Engineer: How does a small helical binder grip a surface where exposed methionines and aromatic rings lie among charged side chains and backbone polar groups? The target is eukaryotic translation initiation factor 5A.

Target sequence: MSDALEADFGSGDEAGAKPTYTAQASSLRQNGHVMLKDRPCKITEITTTTEGKHGHSKVTIVGVDIFTGDEYEDVVPSTQNLDVPNVSRKDYRLTNIEDGFLHLMDYGLMDCGDMKADLKVPGGDLGNEIQSRFDNGVEFMTVTVLSACGEEKAIAIKKIA

Starting minibinder: SYASTIRRIKKLIKNAEDRIDELSRNKDRSEEEEEERIELIEAANVLARYLEYLEEKEAEEQQ

A model of the two together, with the target as the first chain:
């Protein structure tokens, strides 16, 4: 879904995990992120236009909700402050599927982590693939979980290389 | 439940151990097969430690 901009600009705030940070519209770039209609979106198109004799710049932003896939568009002054979501991806090992929920192991540096069991198998083709690979029963598999703004979704599965 | 996941993890470990044994008996392993073997050993070891943790959690909850 979202690709690789894990080195986002805004999350230098060590005081706590904020869901967003503020940036001017003019600083946003394609494939970056922005909140549109209170949804965390990946920017698919961004265009700056200078209006006539007044010289004011406007930024047209088209983004896709990283969880739902819904498309949003907004036009704002280039100097306007916008919220940028802190988007993260984390890999987990898939240990079980039960009652439509993924059972995921956090396999960081040897930590004994709690079982994560609150995430549903996603819909669509990915969910079918996850279930099919699980039903085959013999592979160690990794699930990538996308997180932003208190929301989570499984977005990929792969065999452990 | 812990019980269901514990059973699943035991199955994954057993299947990994069987594949590790198979690969270990092949004297002419390719580089890809050796990489698979090492990765399976590491994964099985991680799951074994996790299994111990989950078994403790299950025992605590069944008291």
């Amino acid at each position: 879904m979202s690709d690789a901009l894990e080195a986002d600009f805004g999350s230098g705030d060590e005081a706590g995990a904020k869901p967003t940070y503020t940036a001017q519209a003019s600083s946003l770039r394609q494939n970056g992120h922005v909140m549109l209609k209170d949804r965390p979106c990946k920017i698919t198109e961004i265009t700056t236009t200078t209006e006539g004799k007044h010289g004011h710049s406007k930024v047209t932003i088209v983004g896709v909700d990283i969880f739902t896939g819904d498309e949003y568009e907004d036009v704002v002054p280039s100097t306007q402050n916008l919220d940028v979501p802190n988007v993260s991806r984390k890999d987990y090992r898939l240990t079980n599927i039960e009652d439509g929920f993924l059972h995921l192991m956090d396999y960081g540096l040897m930590d004994c982590g709690d079982m994560k069991a609150d995430l549903k198998v996603p819909g669509g083709d990915l969910g079918n693939e996850i279930q099919s690979r699980f039903d085959n029963g013999v592979e160690f598999m990794t699930v990538t979980v996308l997180s932003a703004c208190g929301e989570e979704k499984a977005i990929a599965i792969k065999k452990i290389a | 439940s812990y019980a269901s996941t514990i059973r699943r993890i035991k199955k994954l470990i057993k299947n990994a151990e069987d594949r590790i044994d198979e690969l270990s008996r092949n004297k002419d392993r390719s580089e890809e097969e050796e990489e698979e073997r090492i990765e399976l050993i590491e994964a099985a070891n991680v799951l074994a430690r996790y299994l111990e943790y989950l078994e403790e959690k299950e025992a605590e909850e069944q008291q």

Analyst: It has to cover the greasy patches while giving buried polar groups a partner. At the start, its first helix lies along target N96, F134 and V138, and its second crosses target M105 and F140. Residues numbered up to 63 here are the binder's, and higher numbers are the target's. All structures and binding effects we discuss come from computation, not measurement.

Engineer: The first candidate has E to H at position 39 and L to K at position 54.

Analyst: Both are on the second helix, where E39 rests against target A161 and L54 grazes M115. Predicted affinity rises, and this becomes the template, the design that subsequent replacements build on. The binder shifts, with H39 against I160 and K54 in a salt bridge with E98. That charge pairing plausibly helps, though neither replacement is tested alone.

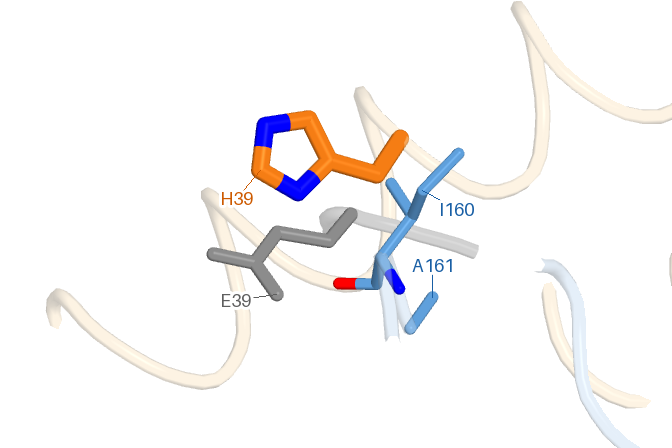
E to H at position 39 near target I160 and A161, with the old side chain gray, the new one orange and target residues blue. Only one of the repeated predictions is pictured each time, with dashes for its possible hydrogen bonds; the description keeps to bonds found in a majority of the models.

Engineer: What about N to Y at position 15?

Analyst: In the template, N15 on the first helix has no lasting partner. Predicted binding is improved, so the tyrosine is kept. Its ring meets target F140, and binder L12 gains contact with V138, which probably covers more nonpolar surface.

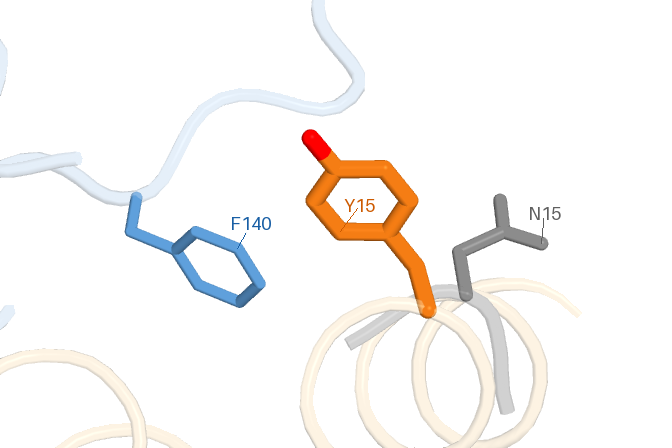
N to Y at position 15, beside target F140.

Engineer: And L to R at position 12?

Analyst: L12 sits against target V138 and F140. Predicted binding is essentially unchanged, and the template keeps leucine. Arginine still touches F140, perhaps because its hydrocarbon stem can stand in for leucine, while binder R8 trades hydrogen bonds to T95 and N96 for one to the F134 backbone.

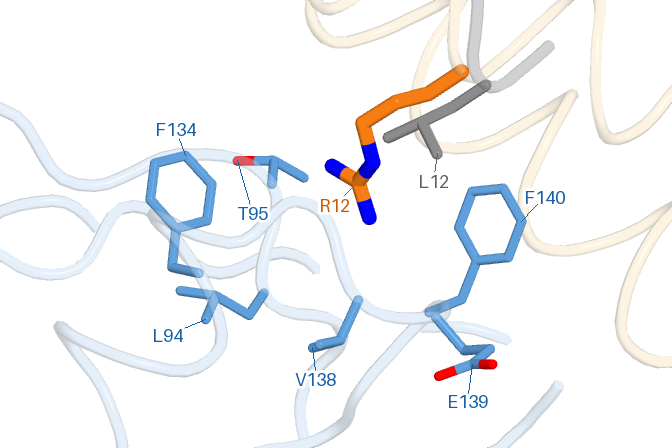
L to R at position 12, among target T95, F134, V138 and F140.

Engineer: Take L to W at position 40 with Y to W at position 53.

Analyst: On the second helix, L40 touches target F140 and A161, and Y53 touches M115. This candidate is predicted to bind worse and is set aside. W53 reaches H103, M115 and A117, but W40 keeps only F140. Binder Y15 also leaves F140, and H39 loses its backbone hydrogen bond to R93, losses that may outweigh the gains.

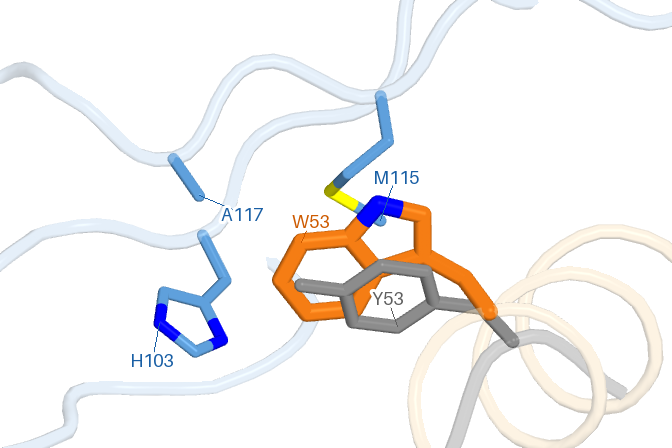
Y to W at position 53, with target H103, M115 and A117.

Engineer: What does L to W at position 40 do alone?

Analyst: It removes the same leucine from F140 and A161, and predicted affinity falls. The tryptophan finds no stable contact, and the same Y15 and H39 interactions vanish. Its bulk seems to disturb its neighbors in this template, which could also explain the previous candidate.

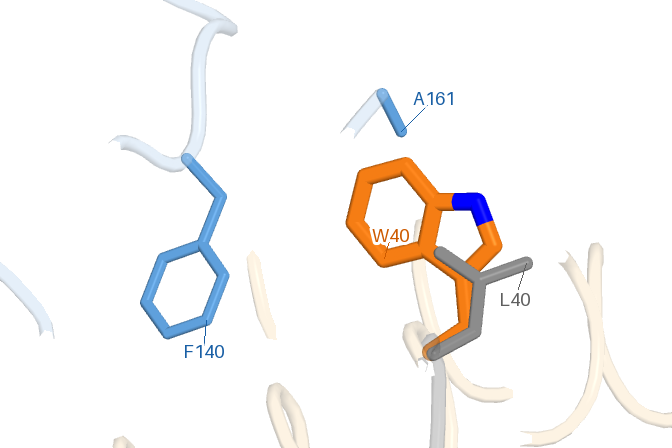
L to W at position 40, near target F140 and A161.

Engineer: How about Y to M at position 15?

Analyst: Y15 leans on target F140. The replacement is predicted to be harmless but brings no gain, so tyrosine stays. Methionine only brushes V138, suggesting that the ring's contact with F140 does not fully explain the earlier improvement.

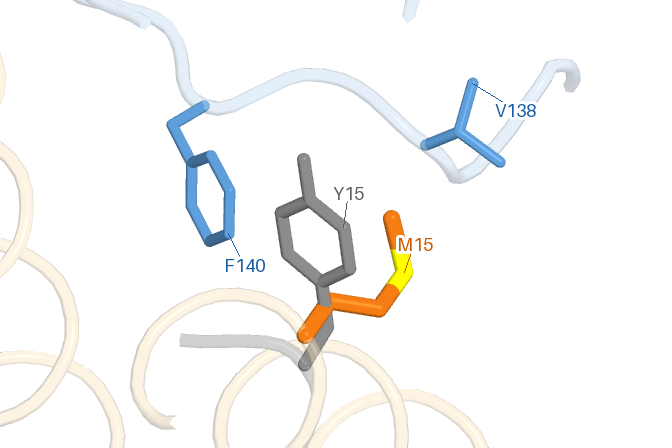
Y to M at position 15, with target V138 and F140.

Engineer: Consider L to F at position 40, L to H at position 47 and Y to L at position 50.

Analyst: L40 contacts target F140 and A161, and L47 contacts T95 and F140. Y50 nestles among T95, M105 and M115 and hydrogen-bonds to N96 and H103. Predicted binding is greatly reduced, and no reliable bound arrangement emerges. Losing the tyrosine's bonds or burying a polar histidine could be responsible, but the effects cannot be separated.

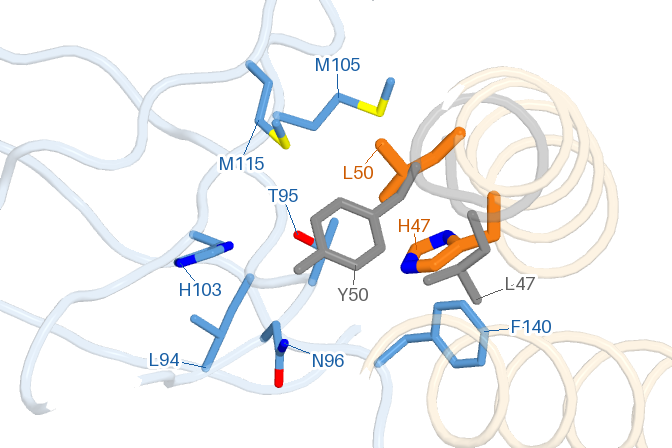
Y to L at position 50 and L to H at position 47, with target T95, N96, H103 and F140.

Engineer: What happens with L to W at position 12 and V to Q at position 46?

Analyst: L12 covers target V138 and F140, while V46 lies against R93 and M105. Predicted affinity falls sharply. W12 meets E139 and F140, and Q46 hydrogen-bonds to R93 and the D106 backbone. However, the binder moves, and its R8, Y15 and H39 each lose an interaction. The new bonds apparently cannot pay for the disturbed fit.

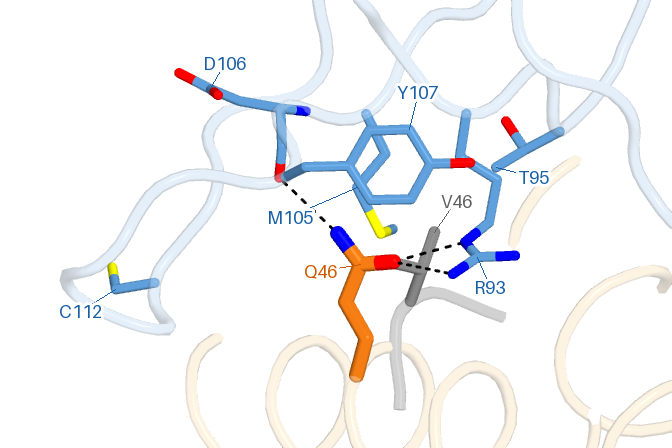
V to Q at position 46, near target R93, M105, D106 and Y107.

Engineer: And E to Y at position 42 with K to Q at position 54?

Analyst: Both old residues form salt bridges, E42 with target R93 and K54 with E98. The candidate is predicted to bind far worse. In a shifted pose, Y42 has no steady partner and Q54 hardly reaches M115. Removing both charge pairs is the likely cost.

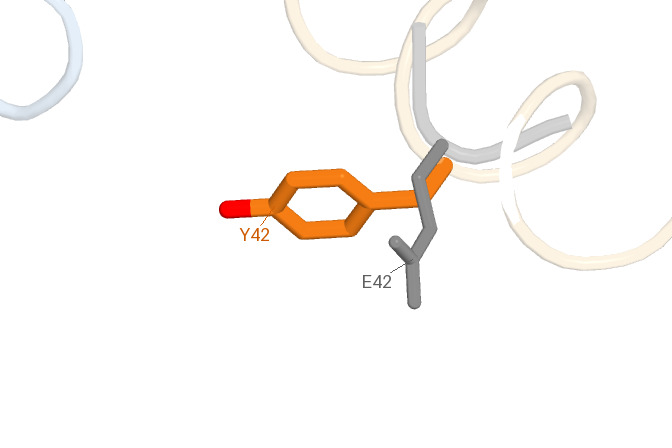
E to Y at position 42, with the old binder laid onto the new pose and no target residue close enough to draw.

Engineer: What about just Y to S at position 50?

Analyst: That is the tyrosine bonded to target N96 and H103. Replacing it is predicted to be very harmful, and the binder can no longer be placed with confidence. Serine retains a hydroxyl, but presumably cannot reach those partners or fill the ring's space.

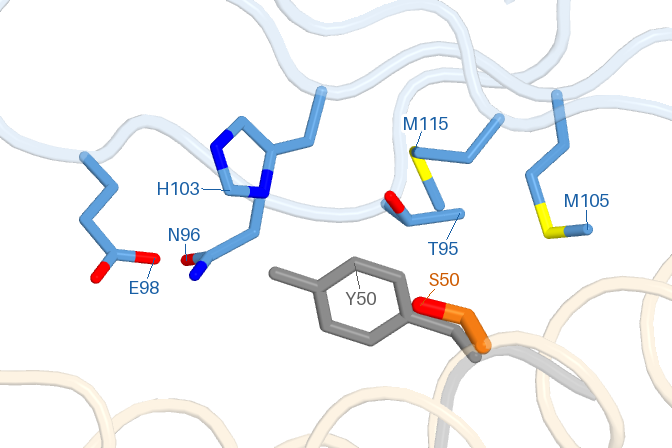
Y to S at position 50, laid onto the template's pose, with target N96, H103, M105 and M115.

Engineer: Suppose L to R at position 12 comes with L to W at position 40.

Analyst: Both leucines touch target F140, with L12 also on V138 and L40 on A161. Predicted affinity rises, and the pair enters the template. R12 hydrogen-bonds to the T95 backbone, W40 rests on A161, and binder R8 switches to the backbone of F134 and G137. Separately, one replacement is neutral and the other unfavorable, so they appear to depend on each other. Perhaps arginine leaving F140 makes room for tryptophan.

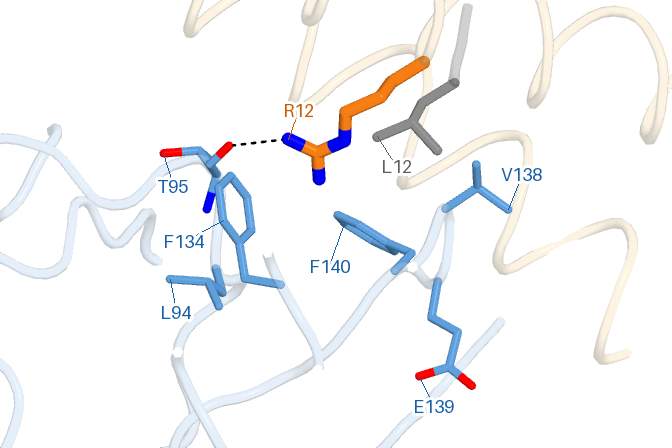
L to R at position 12, with target T95, F134, V138 and F140.

Engineer: From there, what of Y to M at position 15 and W to I at position 40?

Analyst: Y15 now touches target V138, and W40 touches A161. Predicted binding is reduced, so the template stands. The new residues keep those partners, but the pose moves, R12 changes backbone partners, and H39 loses its bond to I160. The larger side chains may help hold the helices in position.

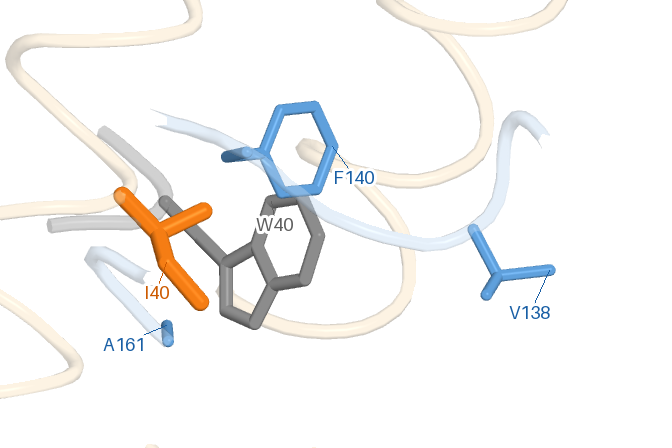
W to I at position 40, near target V138, F140 and A161.

Engineer: Take E to K at position 42, V to L at position 46 and Y to R at position 50.

Analyst: E42 pairs with target R93, V46 contacts R93, M105, Y107 and F140, and Y50 bonds to N96 and H103. Predicted affinity falls steeply, leaving no trustworthy pose to inspect. Lysine may repel R93, and the result fits the other candidates lacking Y50.

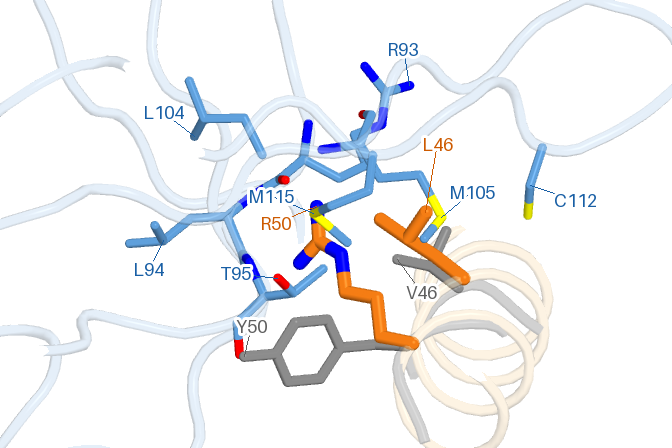
Y to R at position 50 and V to L at position 46, laid onto the template's pose, with target R93, T95, M105 and M115.

Engineer: And R to K at position 49?

Analyst: R49 lies along target M105. Predicted binding is about the same, and arginine stays. Lysine touches M105 and C112, so either long, positive side chain seems adequate.

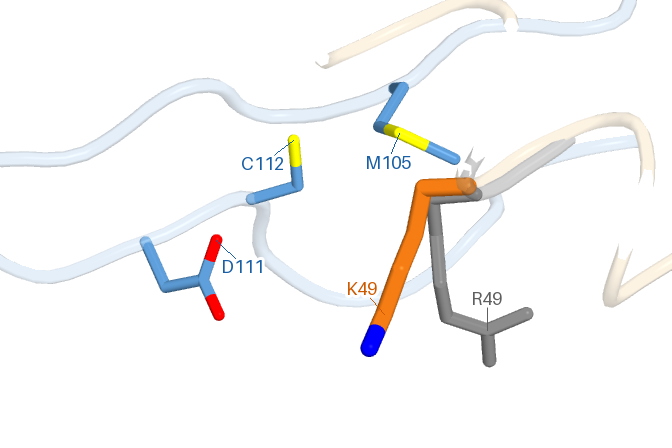
R to K at position 49, beside target M105, D111 and C112.

Engineer: What about H to Y at position 39, E to V at position 42 and K to R at position 54?

Analyst: H39 hydrogen-bonds to the target's I160 backbone, while E42 and K54 hold their salt bridges. This candidate is predicted to bind worse. R54 preserves the bridge to E98 and Y39 bonds to the F140 backbone, but V42 touches only Y107, and binder W40 leaves A161. Losing the R93 pairing is a plausible cause, though it is not isolated.

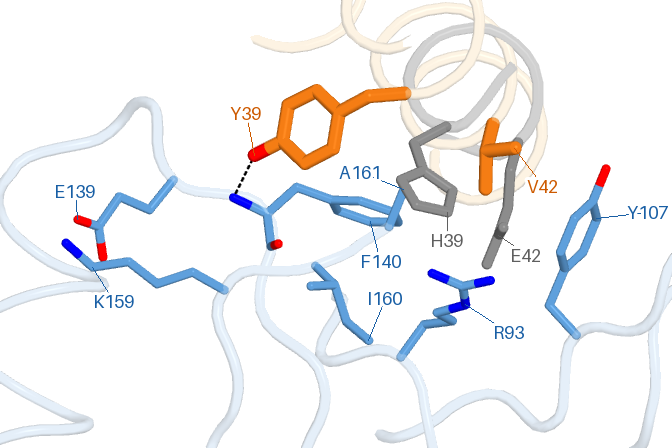
H to Y at position 39 and E to V at position 42, with target R93, Y107, F140 and I160.

Engineer: Consider N to R at position 45, L to F at position 47 and Y to W at position 53.

Analyst: N45 only skims target Y107 and C112, L47 grazes T95, and Y53 rests on M115. Together the replacements are predicted to be helpful, and all join the template. R45 bonds to the M110 backbone, F47 contacts T95 and F140, and W53 spans H103, M115 and A117. Binder R8 also gains a salt bridge with D135. Larger side chains probably fill loosely occupied space, with no single one earning the credit.

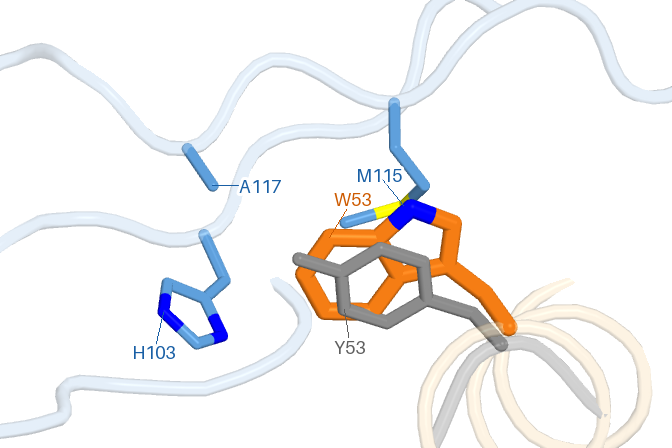
Y to W at position 53, against target H103, M115 and A117.

Engineer: How do R to W at position 8 and H to W at position 39 fare?

Analyst: R8 lies on target F134 and pairs with D135, and H39 bonds to the I160 backbone. Predicted binding is much reduced. W8 keeps F134 and W39 touches R93, F140 and I160, but both polar links disappear, as do bonds from binder R12 and R45 to the target backbone. Ring surface seems a poor substitute here.

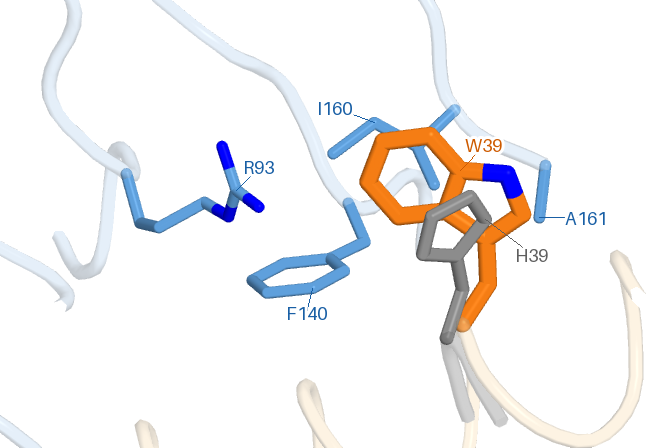
H to W at position 39, among target R93, F140, I160 and A161.

Engineer: And W to M at position 40, A to I at position 43 and F to I at position 47?

Analyst: All three old residues touch target F140, with W40 also on A161 and F47 on T95. Predicted affinity falls a long way. The new ones contact only F140, and binder R8 and R12 lose D135 and F134, respectively. Lost aromatic surface or crowding at position 43 might be to blame.

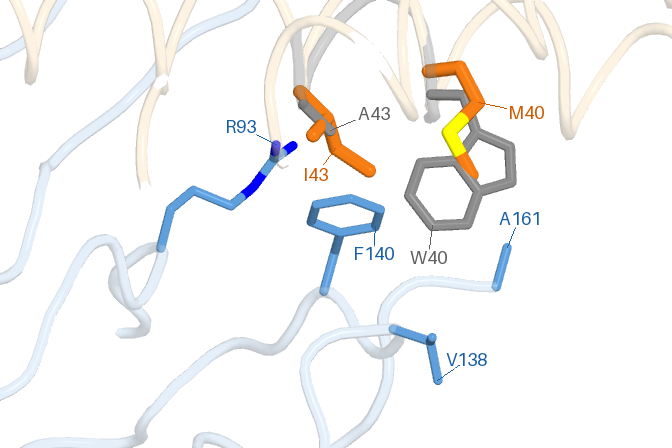
W to M at position 40 and A to I at position 43, with target R93, V138, F140 and A161.

Engineer: Which design comes out best overall?

Analyst: The template carrying R12, Y15, H39, W40, R45, F47, W53 and K54. It is predicted to bind far better than the start, with a confidently modelled interface.

Its sequence: SYASTIRRIKKRIKYAEDRIDELSRNKDRSEEEEEERIHWIEAARVFARYLEWKEEKEAEEQQ

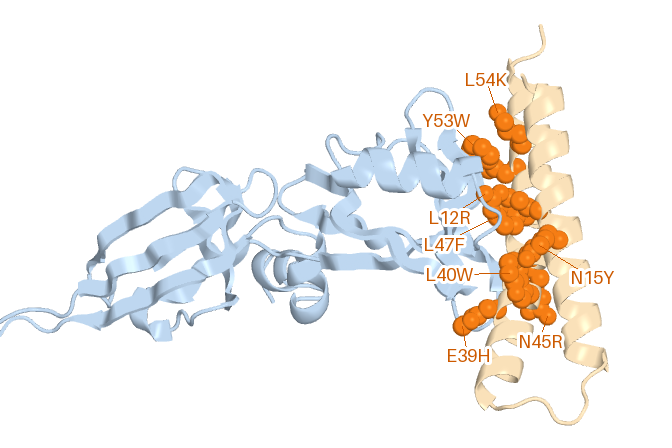
The whole final complex, with the target pale blue, the binder pale orange and side chains that differ from the start as orange spheres.

Engineer: So what does this target want from a binder?

Analyst: The predictions most clearly favor tyrosine at position 50, its ring buried and its hydroxyl reaching target N96 and H103. Around target F140, they favor compact A43 and V46 between aromatic W40 and F47, with W40 helping only alongside R12. W53 extends the cover over M115 and A117.

Around that core, they favor complementary charges: binder E42 for target R93, K54 for E98, and R8 for D135. Binder R12, H39 and R45 supply hydrogen bonds to the target backbone. Position 15 tolerates methionine in the one isolated test, and position 49 accepts lysine.

The predictions argue against removing Y50, giving up the salt bridges, enlarging positions 43 and 46, or trading the polar contacts at positions 8 and 39 for bulk. Apart from Y50, those warnings rest on combined replacements, so the share of each position remains uncertain.